A phenylalanine on a short helical stretch stands out in the binding site of the target, an anti-sigma factor antagonist from Spirochaetota, where it lies among aliphatic and polar side chains. The binder is a nanobody. All structures and binding effects described here are model predictions, not experimental findings.

Target sequence: MQIATYEKEGTLIINIIGEVDLYNAPKIKEVINDTIKKNFTKFIINMNEVTYIDSTGIGSLIFARQTILAAKGSLRLINIKDSVKKIFELTKLNNFFTIYNSESEAIASFSK

Starting nanobody: EVQLVESGGGLVQAGGSLRLSCVASGITFPRLLNAWYRQPPGNERDWVATIFLDVPLYADSVKGRFTVSRDNAKNTLYLQMNSLEPEDTATYYCWDHLNDIWGQGTLVTVSS

Predicted starting complex, target first:
Amino acid sequence: MQIATYEKEGTLIINIIGEVDLYNAPKIKEVINDTIKKNFTKFIINMNEVTYIDSTGIGSLIFARQTILAAKGSLRLINIKDSVKKIFELTKLNNFFTIYNSESEAIASFSK
Amino acid sequence: EVQLVESGGGLVQAGGSLRLSCVASGITFPRLLNAWYRQPPGNERDWVATIFLDVPLYADSVKGRFTVSRDNAKNTLYLQMNSLEPEDTATYYCWDHLNDIWGQGTLVTVSS
Repeated sequence: MQIATYEKEGTLIINIIGEVDLYNAPKIKEVINDTIKKNFTKFIINMNEVTYIDSTGIGSLIFARQTILAAKGSLRLINIKDSVKKIFELTKLNNFFTIYNSESEAIASFSK
Repeated sequence: EVQLVESGGGLVQAGGSLRLSCVASGITFPRLLNAWYRQPPGNERDWVATIFLDVPLYADSVKGRFTVSRDNAKNTLYLQMNSLEPEDTATYYCWDHLNDIWGQGTLVTVSS
């Protein structure tokens, strides 16, 4: 798993690449904690290149949401694909997260 | 009809422990995502802990001191609170994501 970050229009975009499981989920928590300390309030997690996620990986996304909300920030998920999308539907997480199909839609949502 | 009832709150000295329970009635499916929140006097409701399937997650302020667990056979969510501090004083609420319902709350007061 690799994580790449960049900033666009005051929003931190976090790209997750590969499999998200027990062995690498802590890295996502670490990135969230570090970037909150840098005073970002608008976050996008890009799931386009996430090929697999288990319950521990989903737990790291829940942690991200709750931690960002506690810091008065906002989180969007984008580009949830195929098998990951099915897991979100089966677990009702599509109603728990705010999800868009593109980075531009997610960025625009912060002005609403 | 689903209902949540918290219990176990009370007055405790700093350094003490309490165990909160949240009993659910009317549940017809396995519960997936449950959480504890707390509302300190005069403040907003803050996230405390979440359990997703068997994955527990904690706010930084309670990590290492609080433990969330769930017994599906008893339809009960628990919060074990150790090493309590005056800052833990709040009304504690349980929440069920699937039904989007809250309990009535149980008051915890930690004296110095």

Residues are numbered sequentially along each chain, without an antibody numbering scheme. Each design is made from and compared with the template, the best design up to that point.

## Design 1: Phe52Val

Phe52, in the nanobody's CDR2, rests against the target's Ser55, Ile58, Ile62, Thr91 and Leu93. Changing it to valine is predicted to weaken binding greatly, and no reliable complex emerges. Valine is probably too small to span this largely hydrophobic patch.

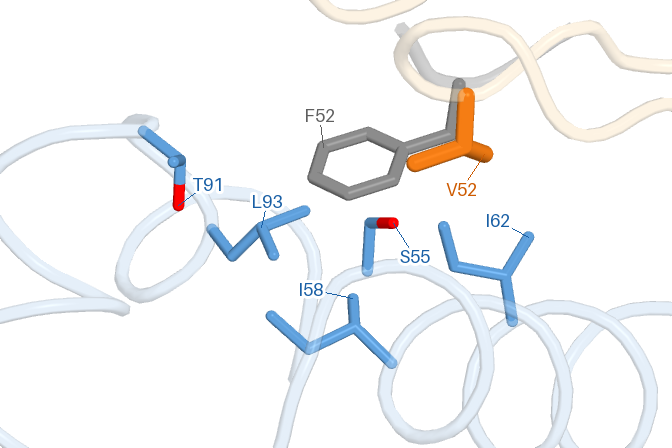
Phe52Val, overlaid on the template's pose, by target Ile58, Ile62 and Leu93, with old side chains gray, new ones orange and target residues blue. Only one of the repeated predictions is pictured each time, with dashes for its possible hydrogen bonds; the discussion ignores those that don't recur across predictions.

## Design 2: Leu33Ile

In CDR1, Leu33 touches the target's Phe96. Isoleucine here is predicted to be very harmful, leaving the binding mode uncertain. The two residues are isomers, so shape is the likely cause: isoleucine branches closer to the backbone.

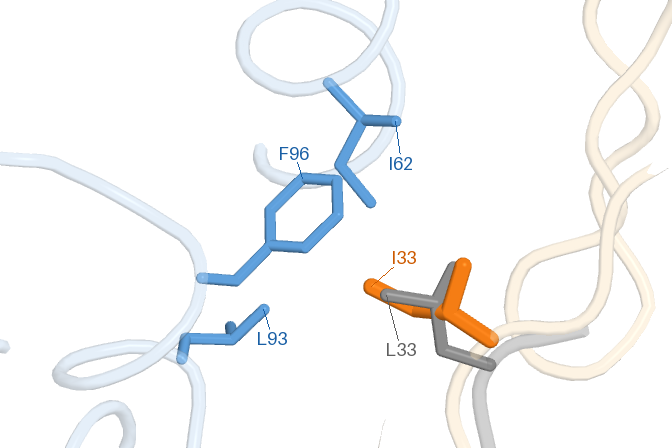
Leu33Ile near target Ile62, Leu93 and Phe96.

## Design 3: Val55Tyr + His97Thr

Val55 of CDR2 meets the target's Ser55, while His97 of CDR3 hydrogen-bonds to the backbone of target Lys92 and lies against Asn95 and Phe96. This design is predicted to bind far more weakly and has no dependable placement. Added bulk at 55 or lost reach at 97 could be responsible.

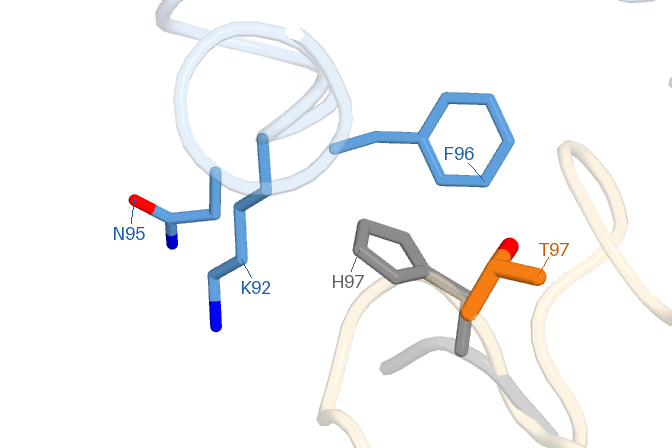
His97Thr near target Lys92, Asn95 and Phe96.

## Design 4: Val55Thr

The nanobody's Val55, which touches target Ser55, trades a methyl group for a hydroxyl. The change is predicted to be very harmful. Thr55 makes no stable contact and binder Phe52 loses target Thr91, although binder His97 gains a hydrogen bond to that residue's backbone and contact with Lys92. A small nonpolar group may be needed to seat CDR2.

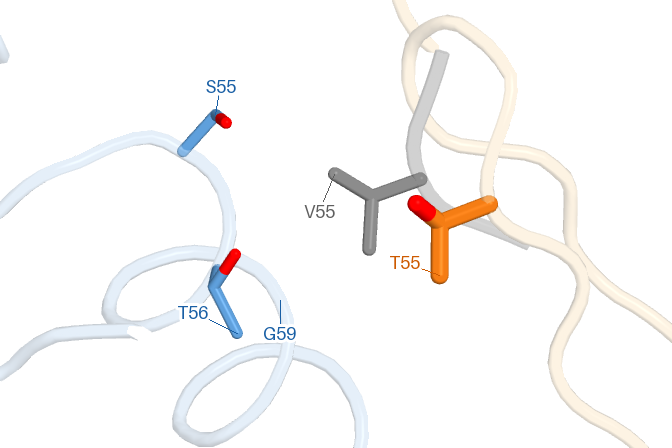
Val55Thr near target Ser55, Thr56 and Gly59.

## Design 5: Leu57Phe

Leu57 in CDR2 lies over the target's Gly59 and Ile62. With phenylalanine, the nanobody is predicted to bind much more weakly and cannot be placed with confidence. Glycine lets a partner approach the helix closely, and a rigid ring may prevent that approach.

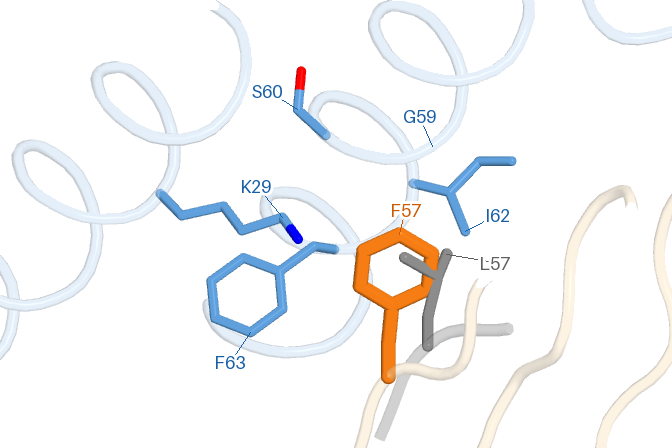
Leu57Phe near target Gly59, Ile62 and Phe63.

## Design 6: Leu98Met

Leu98 of CDR3 leans on the target's Lys92. Methionine is predicted to weaken binding. It keeps that contact, but others shift: binder Phe52, Val55 and Leu57 lose target Thr91, Ser55 and Gly59, respectively. Meanwhile, binder Leu33 gains target Ile62, Leu57 gains Phe63, and His97 bonds to the Thr91 backbone. The losses in CDR2 may outweigh these gains.

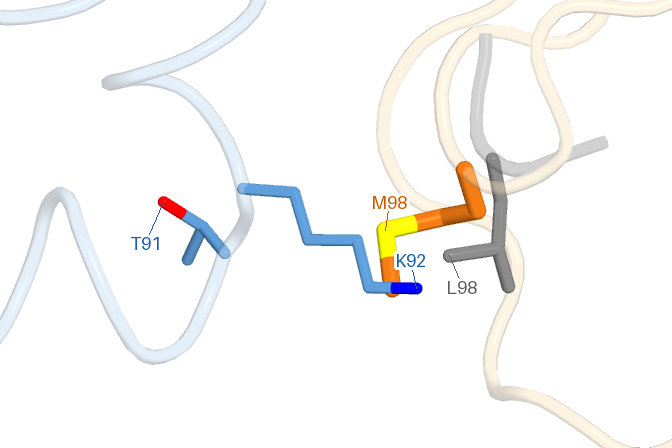
Leu98Met near target Thr91 and Lys92.

## Design 7: Leu32Gln + Phe52Leu

Leu32 in CDR1 contacts the target's Thr91, bordering the patch covered by binder Phe52. Together, the changes are predicted to be severely harmful, and no convincing complex forms. Both reduce nonpolar surface around Thr91, a plausible cause, but their effects cannot be separated.

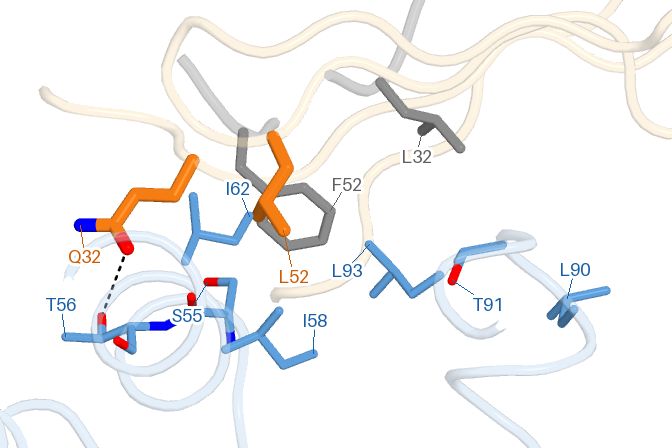
Leu32Gln + Phe52Leu near target Ile58, Ile62, Thr91 and Leu93.

## Design 8: Leu98Arg

A positive charge replaces binder Leu98 beside the target's Lys92. The design is predicted to bind more weakly. Arg98 holds no steady contact, perhaps because the like charges repel.

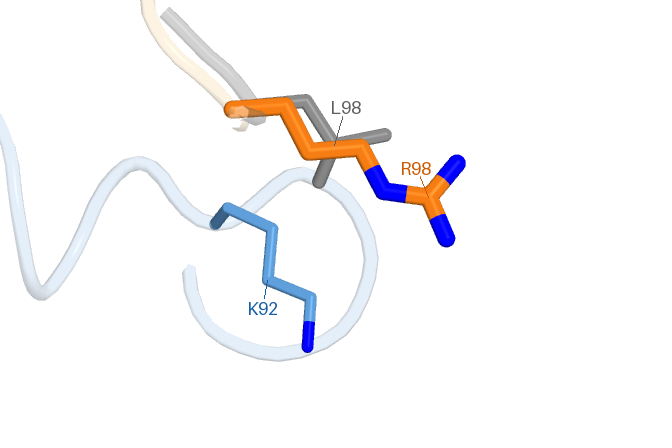
Leu98Arg near target Lys92.

## Design 9: Leu53Ser

Leu53 of CDR2 only grazes the target's Ser55. Serine is predicted to weaken binding sharply, with no trustworthy arrangement of the partners. So slight a contact does not explain the result; the leucine may support the loop that carries Phe52.

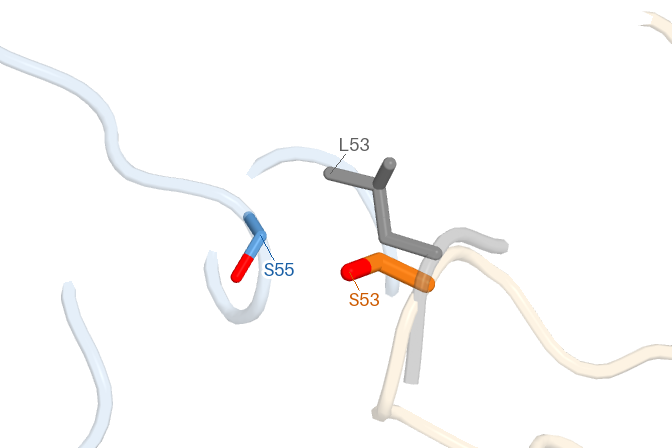
Leu53Ser, overlaid on the template's pose, near target Ser55.

## Design 10: His97Phe

Binder His97, which bonds to the backbone of target Lys92 and touches Asn95 and Phe96, becomes a nonpolar aromatic. This is predicted to be highly harmful, and the docking becomes uncertain. Phenylalanine's ring cannot supply that hydrogen bond, which may account for the loss.

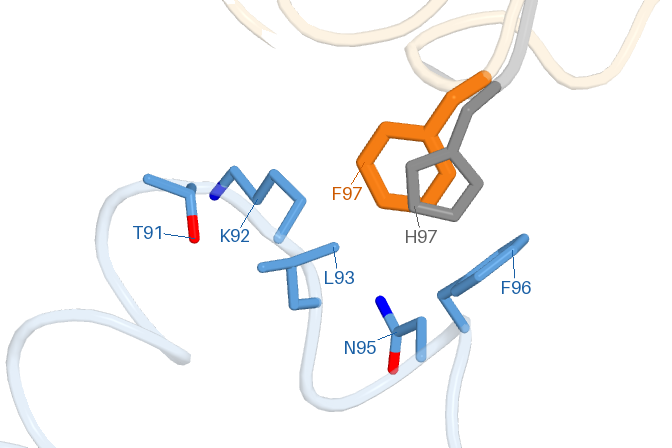
His97Phe, overlaid on the template's pose, near target Lys92, Asn95 and Phe96.

## Design 11: Phe52Thr + Trp95Met

Two binder aromatics change: Phe52, on the patch around target Ile58 and Leu93, and Trp95 of CDR3, against target Phe96. The pair is predicted to weaken binding greatly, giving no reliable complex. Given the result with the similarly sized valine, Phe52Thr alone might suffice, so the effect of Trp95Met remains unknown.

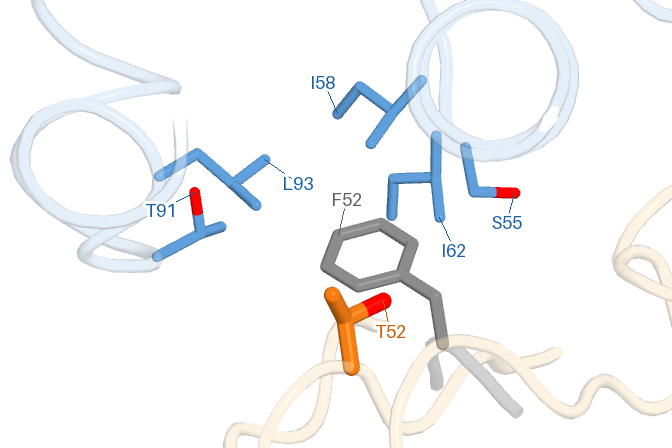
Phe52Thr near target Ile58, Ile62, Thr91 and Leu93.

## Design 12: Leu32Ile

Binder Leu32, against the target's Thr91, is exchanged for its isomer. The design is predicted to bind more tightly and becomes the template. Ile32 touches the same threonine, so the contacts offer no clear explanation. Its branching may fit better or steady CDR1.

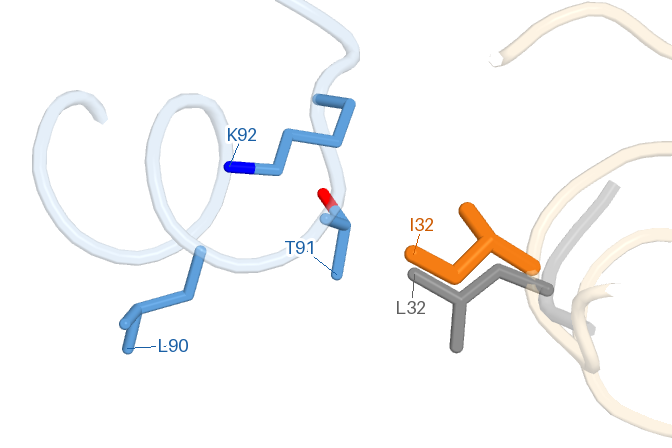
Leu32Ile near target Leu90, Thr91 and Lys92.

## Design 13: Asp54Thr + Leu57Asn

In CDR2, Asp54 has no lasting contact with the target, whereas Leu57 covers target Gly59 and Ile62. The combination is predicted to be helpful and is carried forward alongside Ile32.

Thr54 also makes no steady contact, but Asn57 hydrogen-bonds to the target's Lys29 and Gly59 backbone and rests against Phe63. Binder Leu33 and Thr50 now reach target Ile62, and binder Val55 reaches target Thr56. The amide probably suits this partly polar edge, although this design alone cannot apportion the credit.

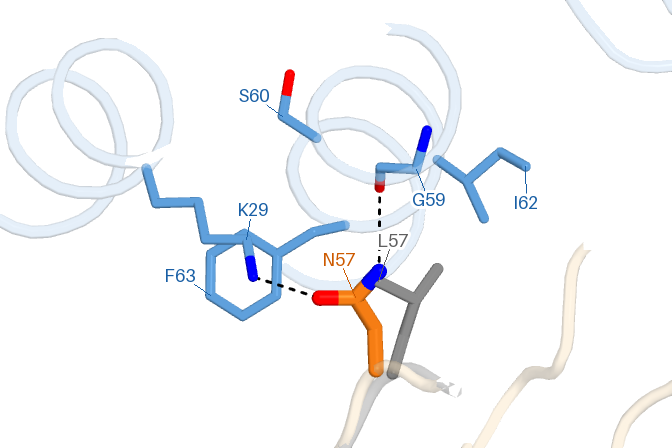
Leu57Asn near target Lys29, Gly59 and Phe63.

## Design 14: His97Asn

In the current template, binder His97 bonds to the backbone of target Lys92 and touches both that lysine and Phe96. Asparagine is predicted to be harmless, with no clear gain, so histidine stays. Asn97 loses the packing against Lys92 but keeps the hydrogen bond and the Phe96 contact, suggesting that the bond matters more than the ring.

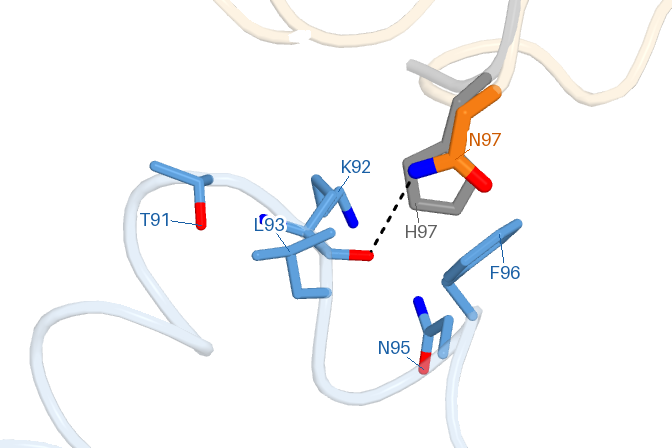
His97Asn near target Lys92 and Phe96.

## Design 15: Asn57Leu + His97Asn

The same CDR3 change, beside target Lys92 and Phe96, is paired with reversal of binder Asn57, the partner of target Lys29, Gly59 and Phe63. This design is predicted to bind more weakly than the template.

Leu57 returns to target Gly59 and Ile62 without hydrogen bonds, and Asn97 retains only Phe96. Binder Leu33 and Thr50 lose target Ile62, and Val55 loses Thr56. Because His97Asn alone is tolerated, the comparison points to Asn57 as the likely source of the gain in design 13.

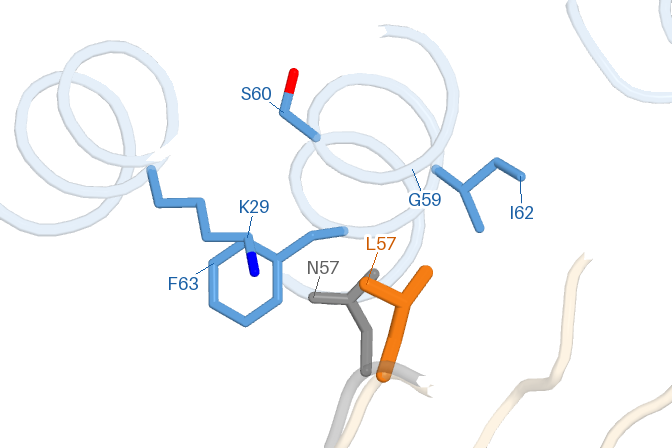
Asn57Leu near target Lys29, Gly59 and Ile62.

## Design 16: Leu98Ala

Binder Leu98, still against target Lys92, is trimmed to a methyl group. Binding is predicted to be essentially unchanged, and the template is retained. Ala98 only brushes the lysine, so this contact seems to contribute little. Methionine and arginine, tested on the earlier template, may have suffered from their length and flexibility.

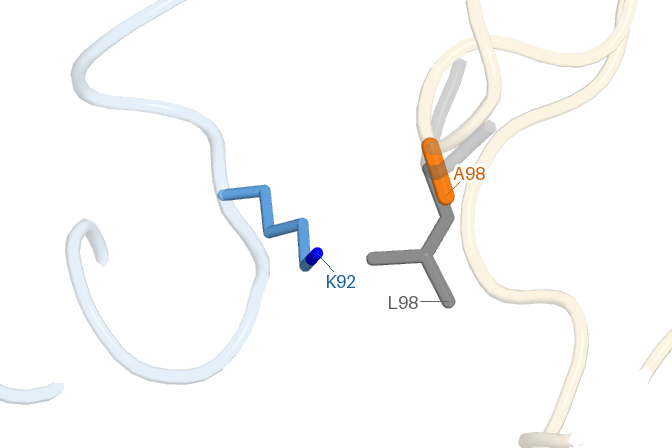
Leu98Ala near target Lys92.

## The resulting nanobody

The best design overall is design 13, which carries Leu32Ile + Asp54Thr + Leu57Asn. It is predicted to bind far more tightly than the starting nanobody, with a confidently modelled interface.

Final sequence: EVQLVESGGGLVQAGGSLRLSCVASGITFPRILNAWYRQPPGNERDWVATIFLTVPNYADSVKGRFTVSRDNAKNTLYLQMNSLEPEDTATYYCWDHLNDIWGQGTLVTVSS

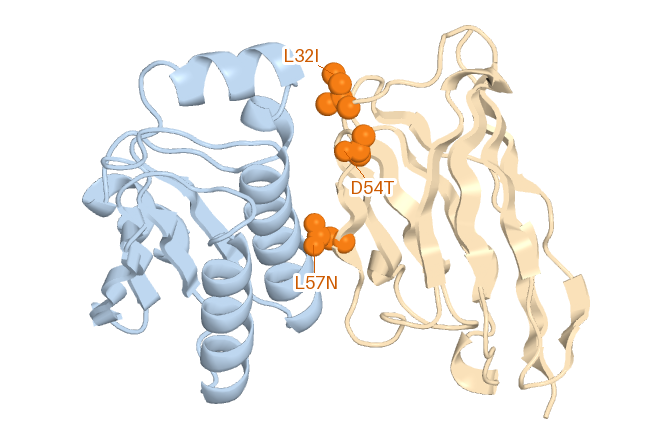
The final complex, with the target pale blue, the binder pale orange and side chains that differ from the start as orange spheres.

## What the target asks of a binder

The predictions favor a closely fitted hydrophobic center. Binder Phe52 covers the target's Ile58, Ile62 and Leu93, Leu33 and Trp95 meet target Phe96, and isoleucine is preferred to leucine at binder position 32, against target Thr91. Valine at 55 and leucine at 53 are also worth keeping in CDR2.

At the edges, the predictions favor hydrogen bonding: asparagine at binder position 57 for target Lys29 and the Gly59 backbone, and histidine or asparagine at 97 for the Lys92 backbone. The framework adds contacts that no design tests, with binder Tyr37 bonding to target Gln66, Trp47 lying against Phe63 and Gln66, and Glu44 forming a salt bridge with Lys72.

Binder position 98 accepts leucine or alanine, but long or positively charged side chains there are disfavored. The predictions also argue against shrinking Phe52, isoleucine at 33, small polar residues at 53 or 55, and phenylalanine at 57 or 97.